Substitutions in a nanobody against a Gnk2-homologous domain

The nanobody covers a mostly helical patch on a Gnk2-homologous domain-containing protein from Fagales, where exposed hydrophobic side chains lie among polar and charged ones. All structures and effects on binding described here come from a prediction model, not from experiment.

Target sequence: MLNMQNVSEPTIFNQKTRELLSQLAKDASFTTKKYAAGELELGNSIKLYGLAQCTWDLSTIKCLQCLDDAIGQLPSCCDGKEGGRVVGGSCNIRYEIYPFVSA

Starting nanobody: DVQLVESGGGSVQAGGSLRLSCAASGRTVSDLLMAWFRQAPGKEREFVVAILPIIDDTSYADSVKGRFTISVDNAKDTVYLQMNSLKPEDTAVYYCAATALDSPHVFRQDYWGLGTQVTVSS

A model of the two together, with the target as the first chain:
């Protein structure tokens, strides 16, 4: 799934997106809930919001593998877009420039 | 930095067994995700098995499940790959690899050994 709007500085945005989602992937994999959400400041009052999750039947290694593969697909689906989602067989990631996670 | 040294490769006949070792230095294995990959001539490097020693979690490729077993000796910072019921298609260079848990990477391996040859003849 893809946010169709483009960012003004795609190289920096893509780097920050990968940074946030990679940390969330590790956070999710090491918890029993297999879920992590977080945010990252981009400057100019803009925040990046992220989500990583696996099905809870996955081990830590399998969750890391699934989420790493999902993050690796970002260049092909979502390069330079203000939002996106990648869904794997047992995991998914998402990012937006607006909050999308309910408590 | 982490250095990885493989040993234990060799030649065996089909149905035989080999045990590979990978000695890690620079960090304790409990700080690492350790993995074995293999590469047959003319093929891409493929995942074989990973172990996360800190929580004793393992994940095997389907092609080796039930035949290969990974283990760790934390005191020696060494992982072992016991390879049983070997087949000619297991012939490859086997590489030990590692990712530091404090690395910015999720599953990509930062450190690689030089590899050890395993040859299984019919």
């Amino acid at each position: 799934m893809l946010n169709m709007q483009n960012v003004s500085e795609p190289t920096i945005f893509n780097q920050k997106t990968r940074e946030l989602l990679s940390q969330l992937a590790k956070d999710a994999s090491f918890t029993t809930k297999k879920y992590a959400a977080g945010e990252l400041e981009l400057g100019n009052s803009i925040k990046l919001y992220g989500l990583a999750q696996c099905t809870w039947d996955l081990s830590t290694i399998k969750c890391l593998q699934c989420l790493d593969d999902a993050i690796g697909q970002l260049p092909s689906c979502c390069d330079g877009k203000e939002g996106g989602r990648v869904v794997g067989g047992s995991c998914n990631i998402r990012y937006e420039i607006y909050p999308f996670v309910s408590a | 930095d982490v250095q990885l040294v493989e040993s234990g490769g060799g030649s065996v006949q089909a149905g035989g067994s080999l045990r590979l070792s990978c000695a890690a230095s620079g960090r304790t294995v409990s700080d690492l995700l350790m993995a074995w990959f293999r590469q047959a001539p003319g093929k891409e490097r493929e995942f074989v098995v990973a172990i996360l020693p800190i929580i004793d979690d393992t994940s095997y490729a389907d092609s080796v499940k039930g035949r290969f077993t990974i283990s760790v000796d934390n005191a020696k910072d060494t992982v072992y790959l016991q390879m049983n019921s070997l087949k000619p298609e297991d012939t490859a260079v086997y590489y030990c690899a590692a990712t530091a848990l404090d690395s910015p990477h999720v599953f990509r391996q930062d450190y690689w050994g030089l590899g050890t040859q395993v040859t299984v003849s019919s």

Residues are numbered sequentially along each chain, not by an antibody scheme. The binder's CDR2 sits over target Phe30 and the stretch from Ser59 to Ile61, while CDR3 reaches from target Ser22 and Lys26 across to Leu64 and Asp68. Each variant is built on the baseline, the best design so far.

1. F107Q replaces a CDR3 phenylalanine that lies against target Ile61, Leu64, Gln65 and Asp68. The variant is predicted to bind far more weakly and is dropped. The model finds no reliable placement for it, probably because a flexible, polar amide cannot cover this helix surface as the ring does.

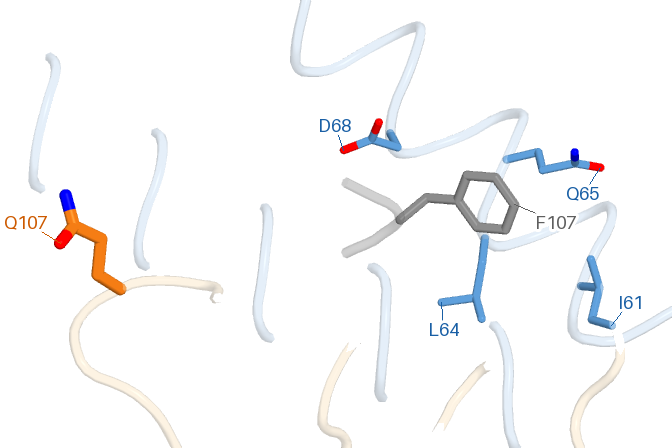
F107Q laid onto the baseline pose, with the old side chain in gray, the new one in orange, and target Ile61, Leu64, Gln65 and Asp68 in blue. Here and below, any dashes link polar atoms that lie close in one sampled model; the discussion ignores those that don't recur across predictions.

2. T99L and D102S change CDR3 residues that have no persistent contact with the target. The pair outperforms the starting design in silico and becomes the baseline. Neither new side chain engages the target steadily, so contacts do not explain the gain; an effect on loop shape or charge is possible.

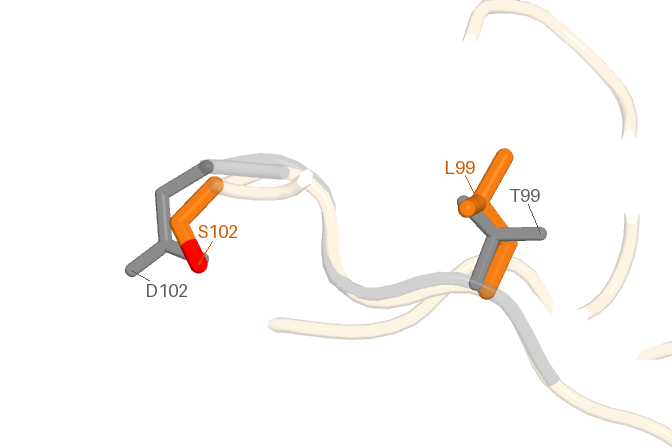
T99L and D102S, with no target residue near enough to draw.

3. A50R alters a CDR2 alanine resting on target Ile61, and V106F a CDR3 valine seated among target Ser22, Ala25, Leu64 and Asp68. Together they are expected to hurt badly, and the baseline stands. No dependable pose emerges. Both add considerable bulk where small residues already reach the target, so either could cause crowding.

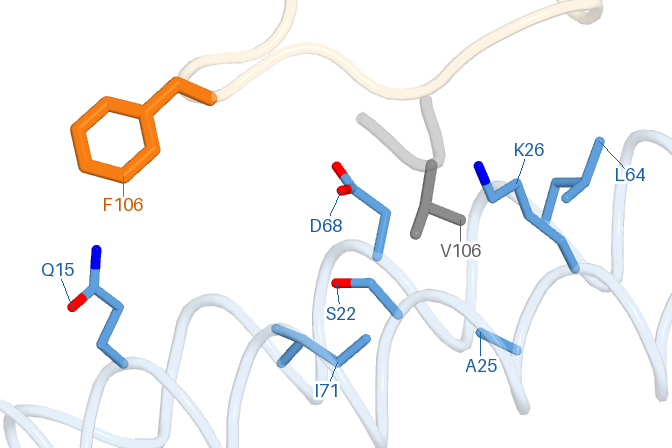
V106F on the baseline pose, among target residues including Ser22, Ala25, Leu64 and Asp68.

4. I55V trims a CDR2 residue touching target Thr60, while H105N and R108Q change CDR3 residues that graze target Lys26 and Asp68, respectively. The variant is predicted to bind more tightly, and all three substitutions carry forward. Val55 meets target Phe30 as well as Thr60, Asn105 still only brushes Lys26, and Gln108 hydrogen-bonds to Asp68. That bond is a plausible contributor, though its share cannot be separated out.

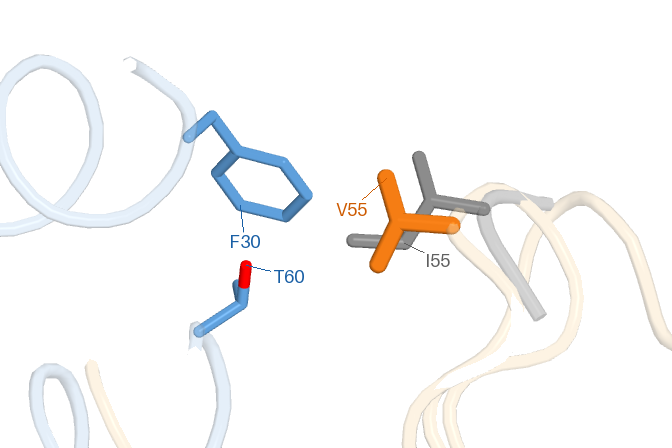
I55V beside target Phe30 and Thr60.

5. I54V, D57T and F107L come together. In CDR2, Ile54 skims target Phe30, and Asp57 hydrogen-bonds to target Ser59 and the backbone of Thr60 and Ile61 while leaning on Ile61. Binder Phe107 covers the helix around target Leu64. The combination is far inferior by the score and is discarded. Its placement is uncertain; threonine may fail to reproduce the aspartate's bonds, or leucine the ring's packing.

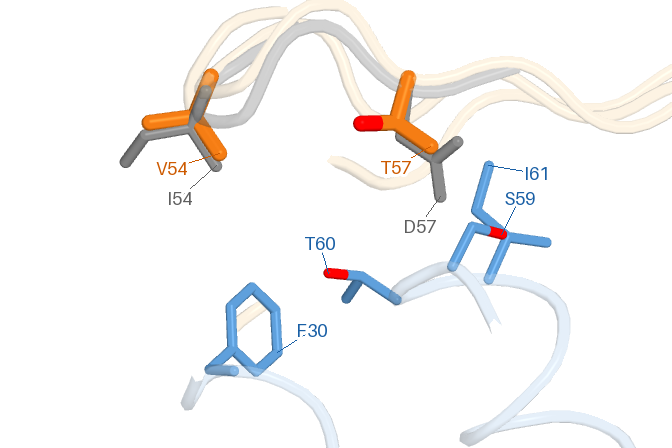
D57T and I54V on the baseline pose, with target Phe30, Ser59, Thr60 and Ile61.

6. L52S replaces the CDR2 leucine nestled against target Phe30, Thr60 and Ile61. It comes with T58Y, at a CDR2 position just reaching Ile61, and Q108H, at the CDR3 partner of target Asp68. These are predicted to destabilize the complex greatly, and none is kept. The model cannot settle on a pose. Loss of the leucine's hydrophobic packing is one reasonable suspect.

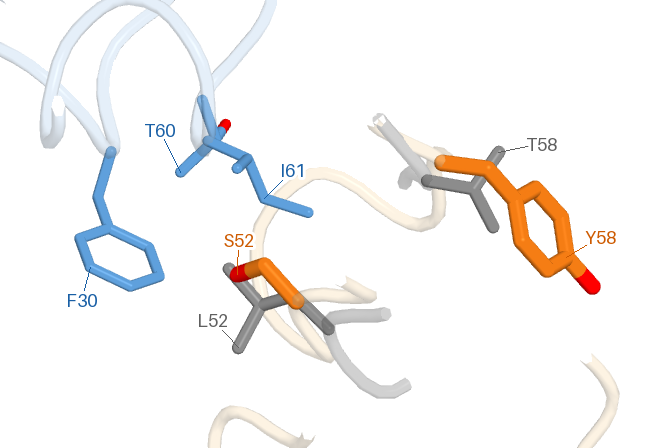
L52S and T58Y on the baseline pose, near target Phe30, Thr60 and Ile61.

7. V55I and N105H restore starting residues where the baseline touches target Phe30 and Thr60 and, faintly, Lys26. D57E lengthens the aspartate bonded to target residues 59 to 61. The variant underperforms heavily in silico and is set aside. Glu57 and Ile55 keep their predecessors' partners, but the pose shifts: binder His105 grazes target Glu19, and Val106 leaves target Ser22 and Ala25. Binder Leu33 gains target Ile61 and Leu64, and Leu101 a backbone hydrogen bond to target Lys26. Perhaps the longer acid holds its bonds only by displacing the nanobody.

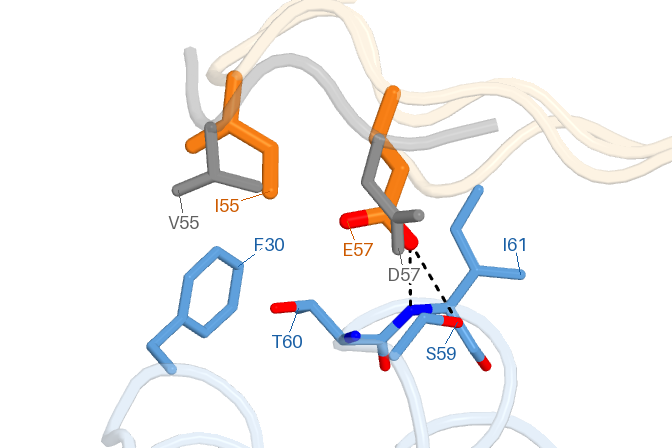
D57E and V55I with target Phe30, Ser59, Thr60 and Ile61.

8. V106K puts lysine in place of the CDR3 valine that contacts target Ser22, Ala25, Leu64 and Asp68. Predicted binding is much weaker, so valine stays. There is no trustworthy pose to inspect. Although Asp68 offers an opposite charge, the site between the helices probably suits a compact, nonpolar group better than a long, charged one.

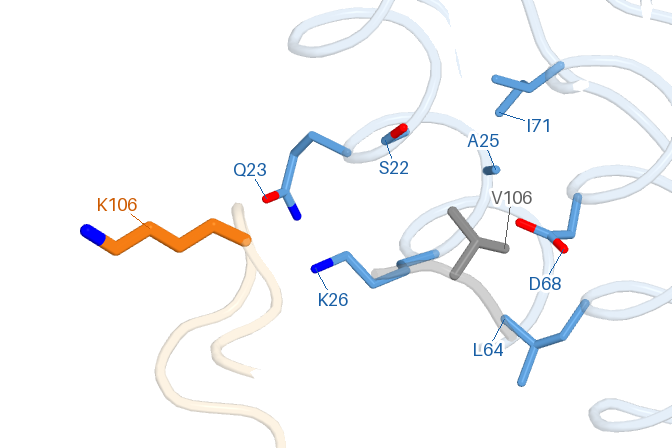
V106K on the baseline pose, with target neighbors including Ser22, Ala25, Leu64 and Asp68.

9. L52F swaps in an aromatic ring for the CDR2 leucine lying against target Phe30, Thr60 and Ile61. This is expected to hurt severely and is not retained. The binding geometry becomes uncertain. Since phenylalanine is also hydrophobic, the likely problem is its larger size or flat shape.

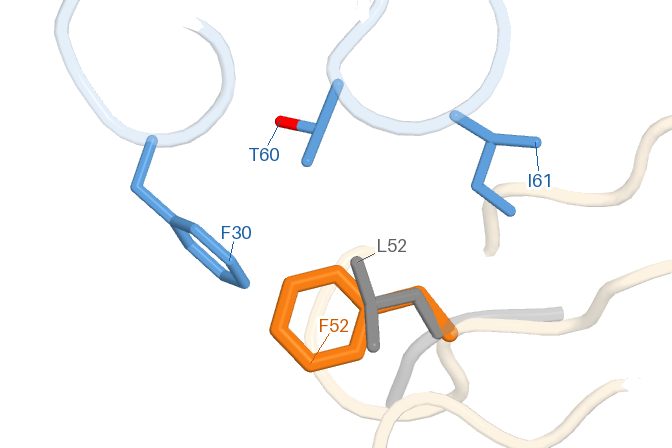
L52F next to target Phe30, Thr60 and Ile61.

10. L52H gives the same position, facing target Phe30, Thr60 and Ile61, a smaller and more polar ring. By the score it is far inferior, and leucine remains. The model offers no firm arrangement of the two proteins. Histidine presumably matches neither the branched shape nor the nonpolar character of leucine.

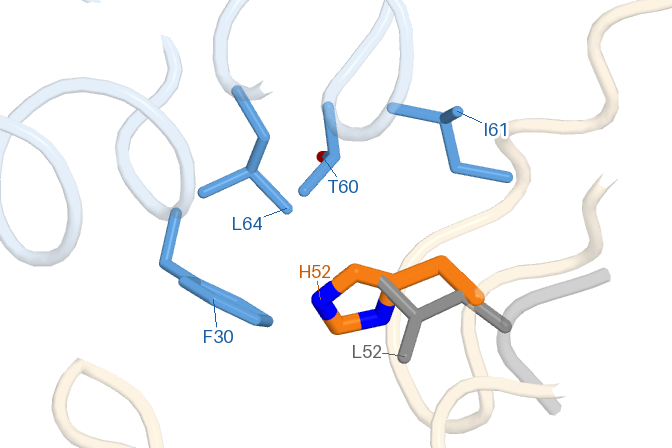
L52H on the baseline pose, with target Phe30, Thr60, Ile61 and Leu64.

11. I51P and L52G change adjacent CDR2 residues, the first marginally touching target Ile61 and the second set against Phe30, Thr60 and Ile61. S103M changes a CDR3 serine with a backbone hydrogen bond to target Lys26. The set is predicted to destabilize the complex sharply and is rejected. No clear pose results. Glycine removes the leucine's packing surface and, next to proline, may also reshape CDR2.

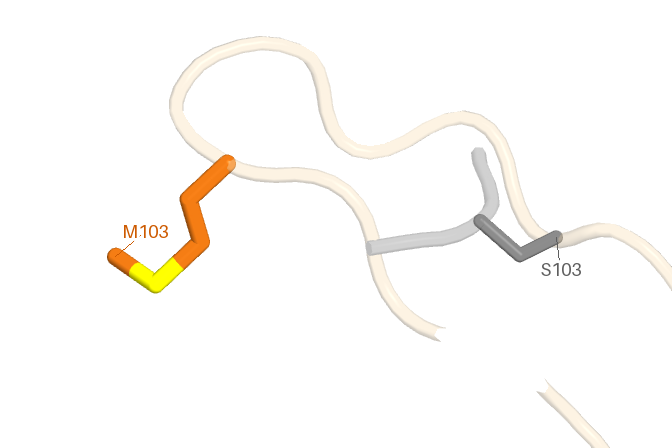
S103M on the baseline pose, with no target residue within drawing range.

12. S59R enlarges the binder's own Ser59, in CDR2, which sits against target Ile61 and hydrogen-bonds to target Lys62. The variant underperforms by a wide margin in silico, leaving the baseline unchanged. It cannot be placed reliably. Arginine would bring bulk and positive charge close to Lys62, so crowding and repulsion are both plausible.

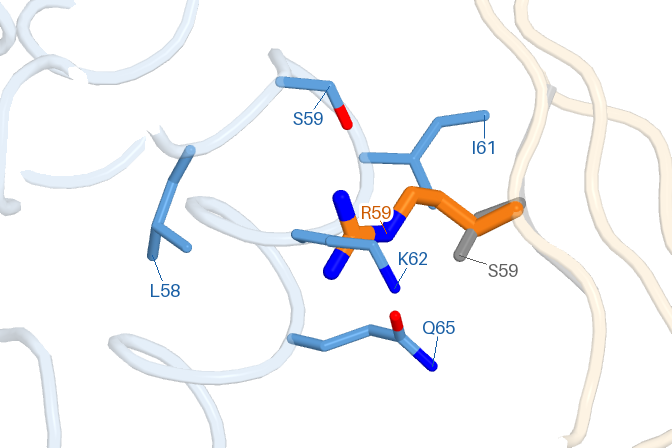
Binder S59R on the baseline pose, near target residues including Ile61, Lys62 and Gln65.

13. Q109F replaces a CDR3 glutamine that makes no lasting target contact. The substitution is predicted to stabilize the complex and joins the baseline. Phe109 has no steady contact either, but CDR1 Leu33 now meets target Ile61, and binder Phe107 gains a backbone hydrogen bond to target Asp68. The benefit looks indirect, perhaps through a better-seated CDR3.

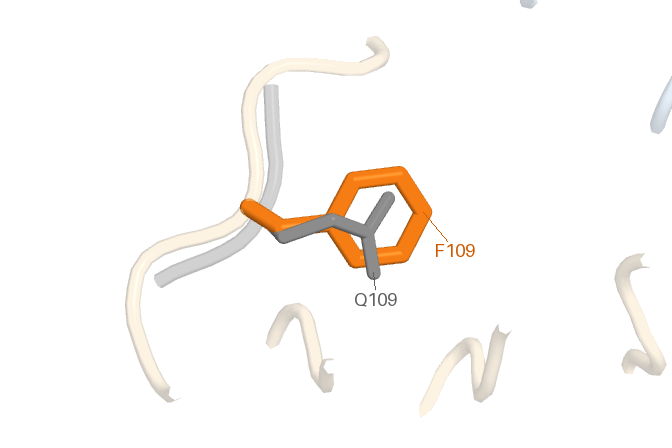
Q109F, with no target residue close enough to show.

14. A50M, V106I and F107S alter the CDR2 alanine on target Ile61 and the CDR3 pair spanning target Ser22, Ala25, Ile61, Leu64, Gln65 and Asp68. The variant is predicted to bind much more weakly and goes no further. Met50 still touches Ile61, but Ile106 keeps only Leu64 and Asp68, and Ser107 only the backbone bond to Asp68. Binder Gln108 loses its hydrogen bond and binder Ser59 its packing. New contacts with target Phe30 and Lys26 apparently cannot offset the thinner interface.

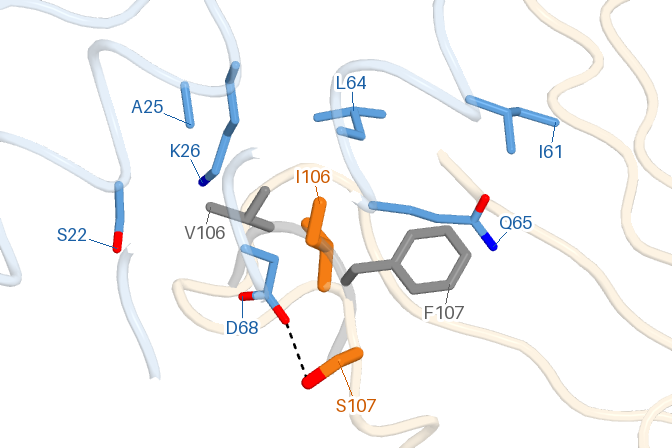
V106I and F107S with target residues including Ser22, Ala25, Ile61, Leu64 and Asp68.

15. S59T adds a methyl group to binder Ser59, which in this baseline touches target Ile61 and hydrogen-bonds to target Gln65. Predicted binding is essentially unchanged, and serine is retained. Thr59 rests against target Ile61 and Lys62 without the hydrogen bond, suggesting a roughly even trade that a small side chain can make here.

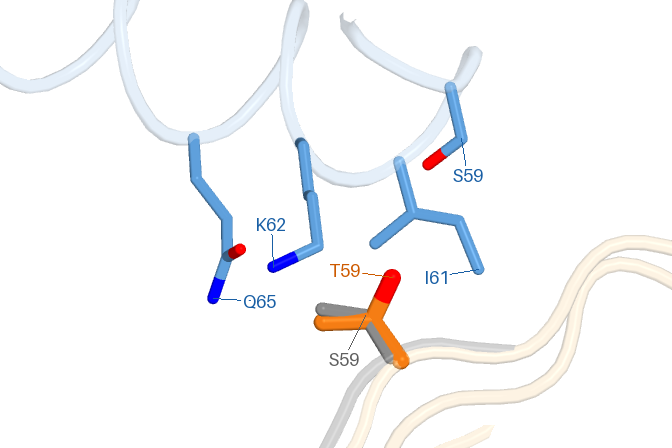
Binder S59T with target Ser59, Ile61, Lys62 and Gln65.

16. D57F replaces the CDR2 aspartate bonded to target residues 59 to 61, and F107Y adds a hydroxyl to the CDR3 ring on target Ile61, Leu64, Gln65 and Asp68. The pair is expected to hurt greatly and is dropped. The model yields no convincing complex. Phenylalanine cannot make the aspartate's side-chain hydrogen bonds, which may be explanation enough; the effect of tyrosine alone is unknown.

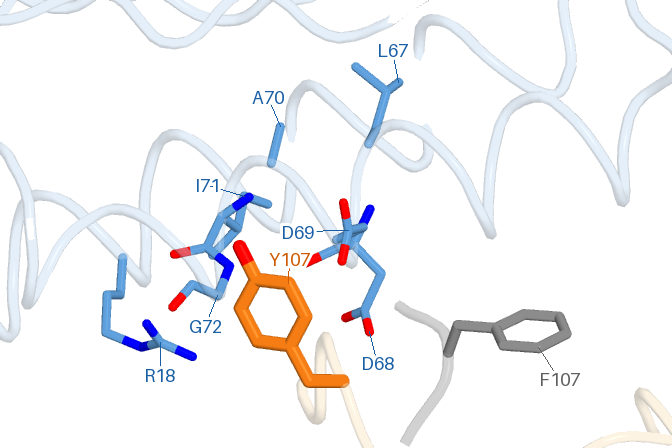
F107Y on the baseline pose, with target residues including Arg18, Asp68 and Ile71.

17. V55Q and D57Q put glutamines at CDR2 positions that contact target Phe30 and residues 59 to 61, while F107I replaces the CDR3 ring over target Leu64 and its neighbors. This variant is far inferior by the score, so the baseline holds. Its pose is unresolved. Added polarity at 55, a longer, neutral group at 57 and reduced coverage at 107 could each contribute.

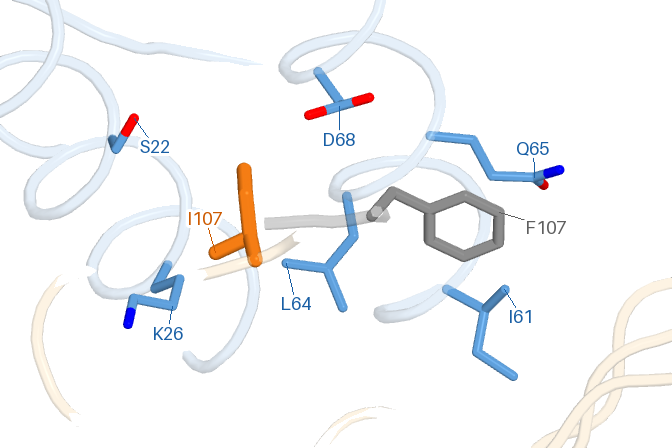
F107I on the baseline pose, near target residues including Ile61, Leu64, Gln65 and Asp68.

18. L101A shortens a CDR3 leucine that now makes only glancing contact with target Lys26 and Phe30. It strongly underperforms in silico and is not adopted. Ala101 and binder Leu33 both lie against Phe30, and binder Phe47 reaches target Ile61. Meanwhile, binder Leu33 and Leu52 lose Ile61, and Val55 loses Phe30. The leucine may therefore help organize the surrounding hydrophobic cluster despite its own light contact.

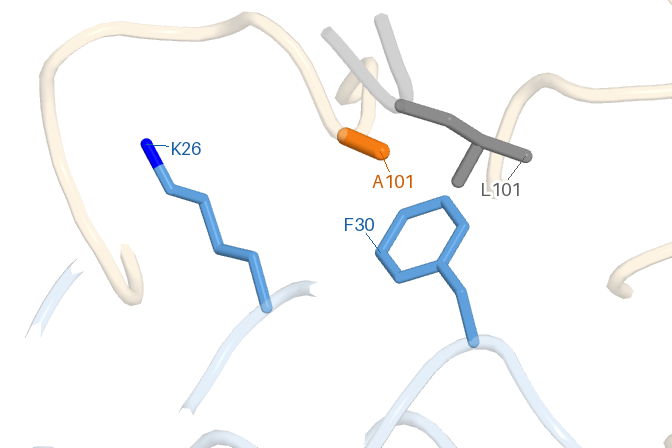
L101A with target Lys26 and Phe30, the baseline binder laid onto the variant's pose.

The best design overall is variant 13, carrying I55V, T99L, D102S, H105N, R108Q and Q109F. It is predicted to bind far more tightly than the starting nanobody, and its interface is modelled with confidence.

Final sequence: DVQLVESGGGSVQAGGSLRLSCAASGRTVSDLLMAWFRQAPGKEREFVVAILPIVDDTSYADSVKGRFTISVDNAKDTVYLQMNSLKPEDTAVYYCAALALSSPNVFQFDYWGLGTQVTVSS

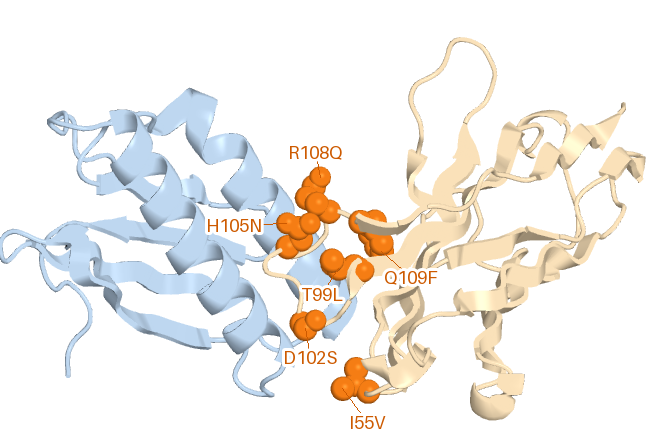
The whole final complex, with the target in pale blue, the binder in pale orange and the side chains that differ from the start as orange spheres.

Against this target, the predictions favor closely fitted hydrophobic side chains at three binder positions: leucine at 52 against target Phe30, Thr60 and Ile61; a compact valine at 106 between target Ala25 and Leu64; and phenylalanine at 107 along the target helix from Ile61 to Asp68. Single substitutions support each of these, as well as leucine at 101, whose role seems structural. Binder Leu33, Ala50 and Val55 complete the packing.

Around that core, the favored design has aspartate at 57 bonding to target Ser59 and the backbone of Thr60 and Ile61, and glutamine at 108 bonding to target Asp68, although neither position is tested alone. Binder position 59 suits a small hydroxyl residue, serine or threonine.

The predictions argue against phenylalanine or histidine at 52, long cationic side chains at 59 or 106, and a polar replacement for the ring at 107. Less certainly, they disfavor enlarging Ala50 or replacing Asp57. The computed gains come from the rim of the interface and from CDR3 positions without steady target contact, with the core left intact.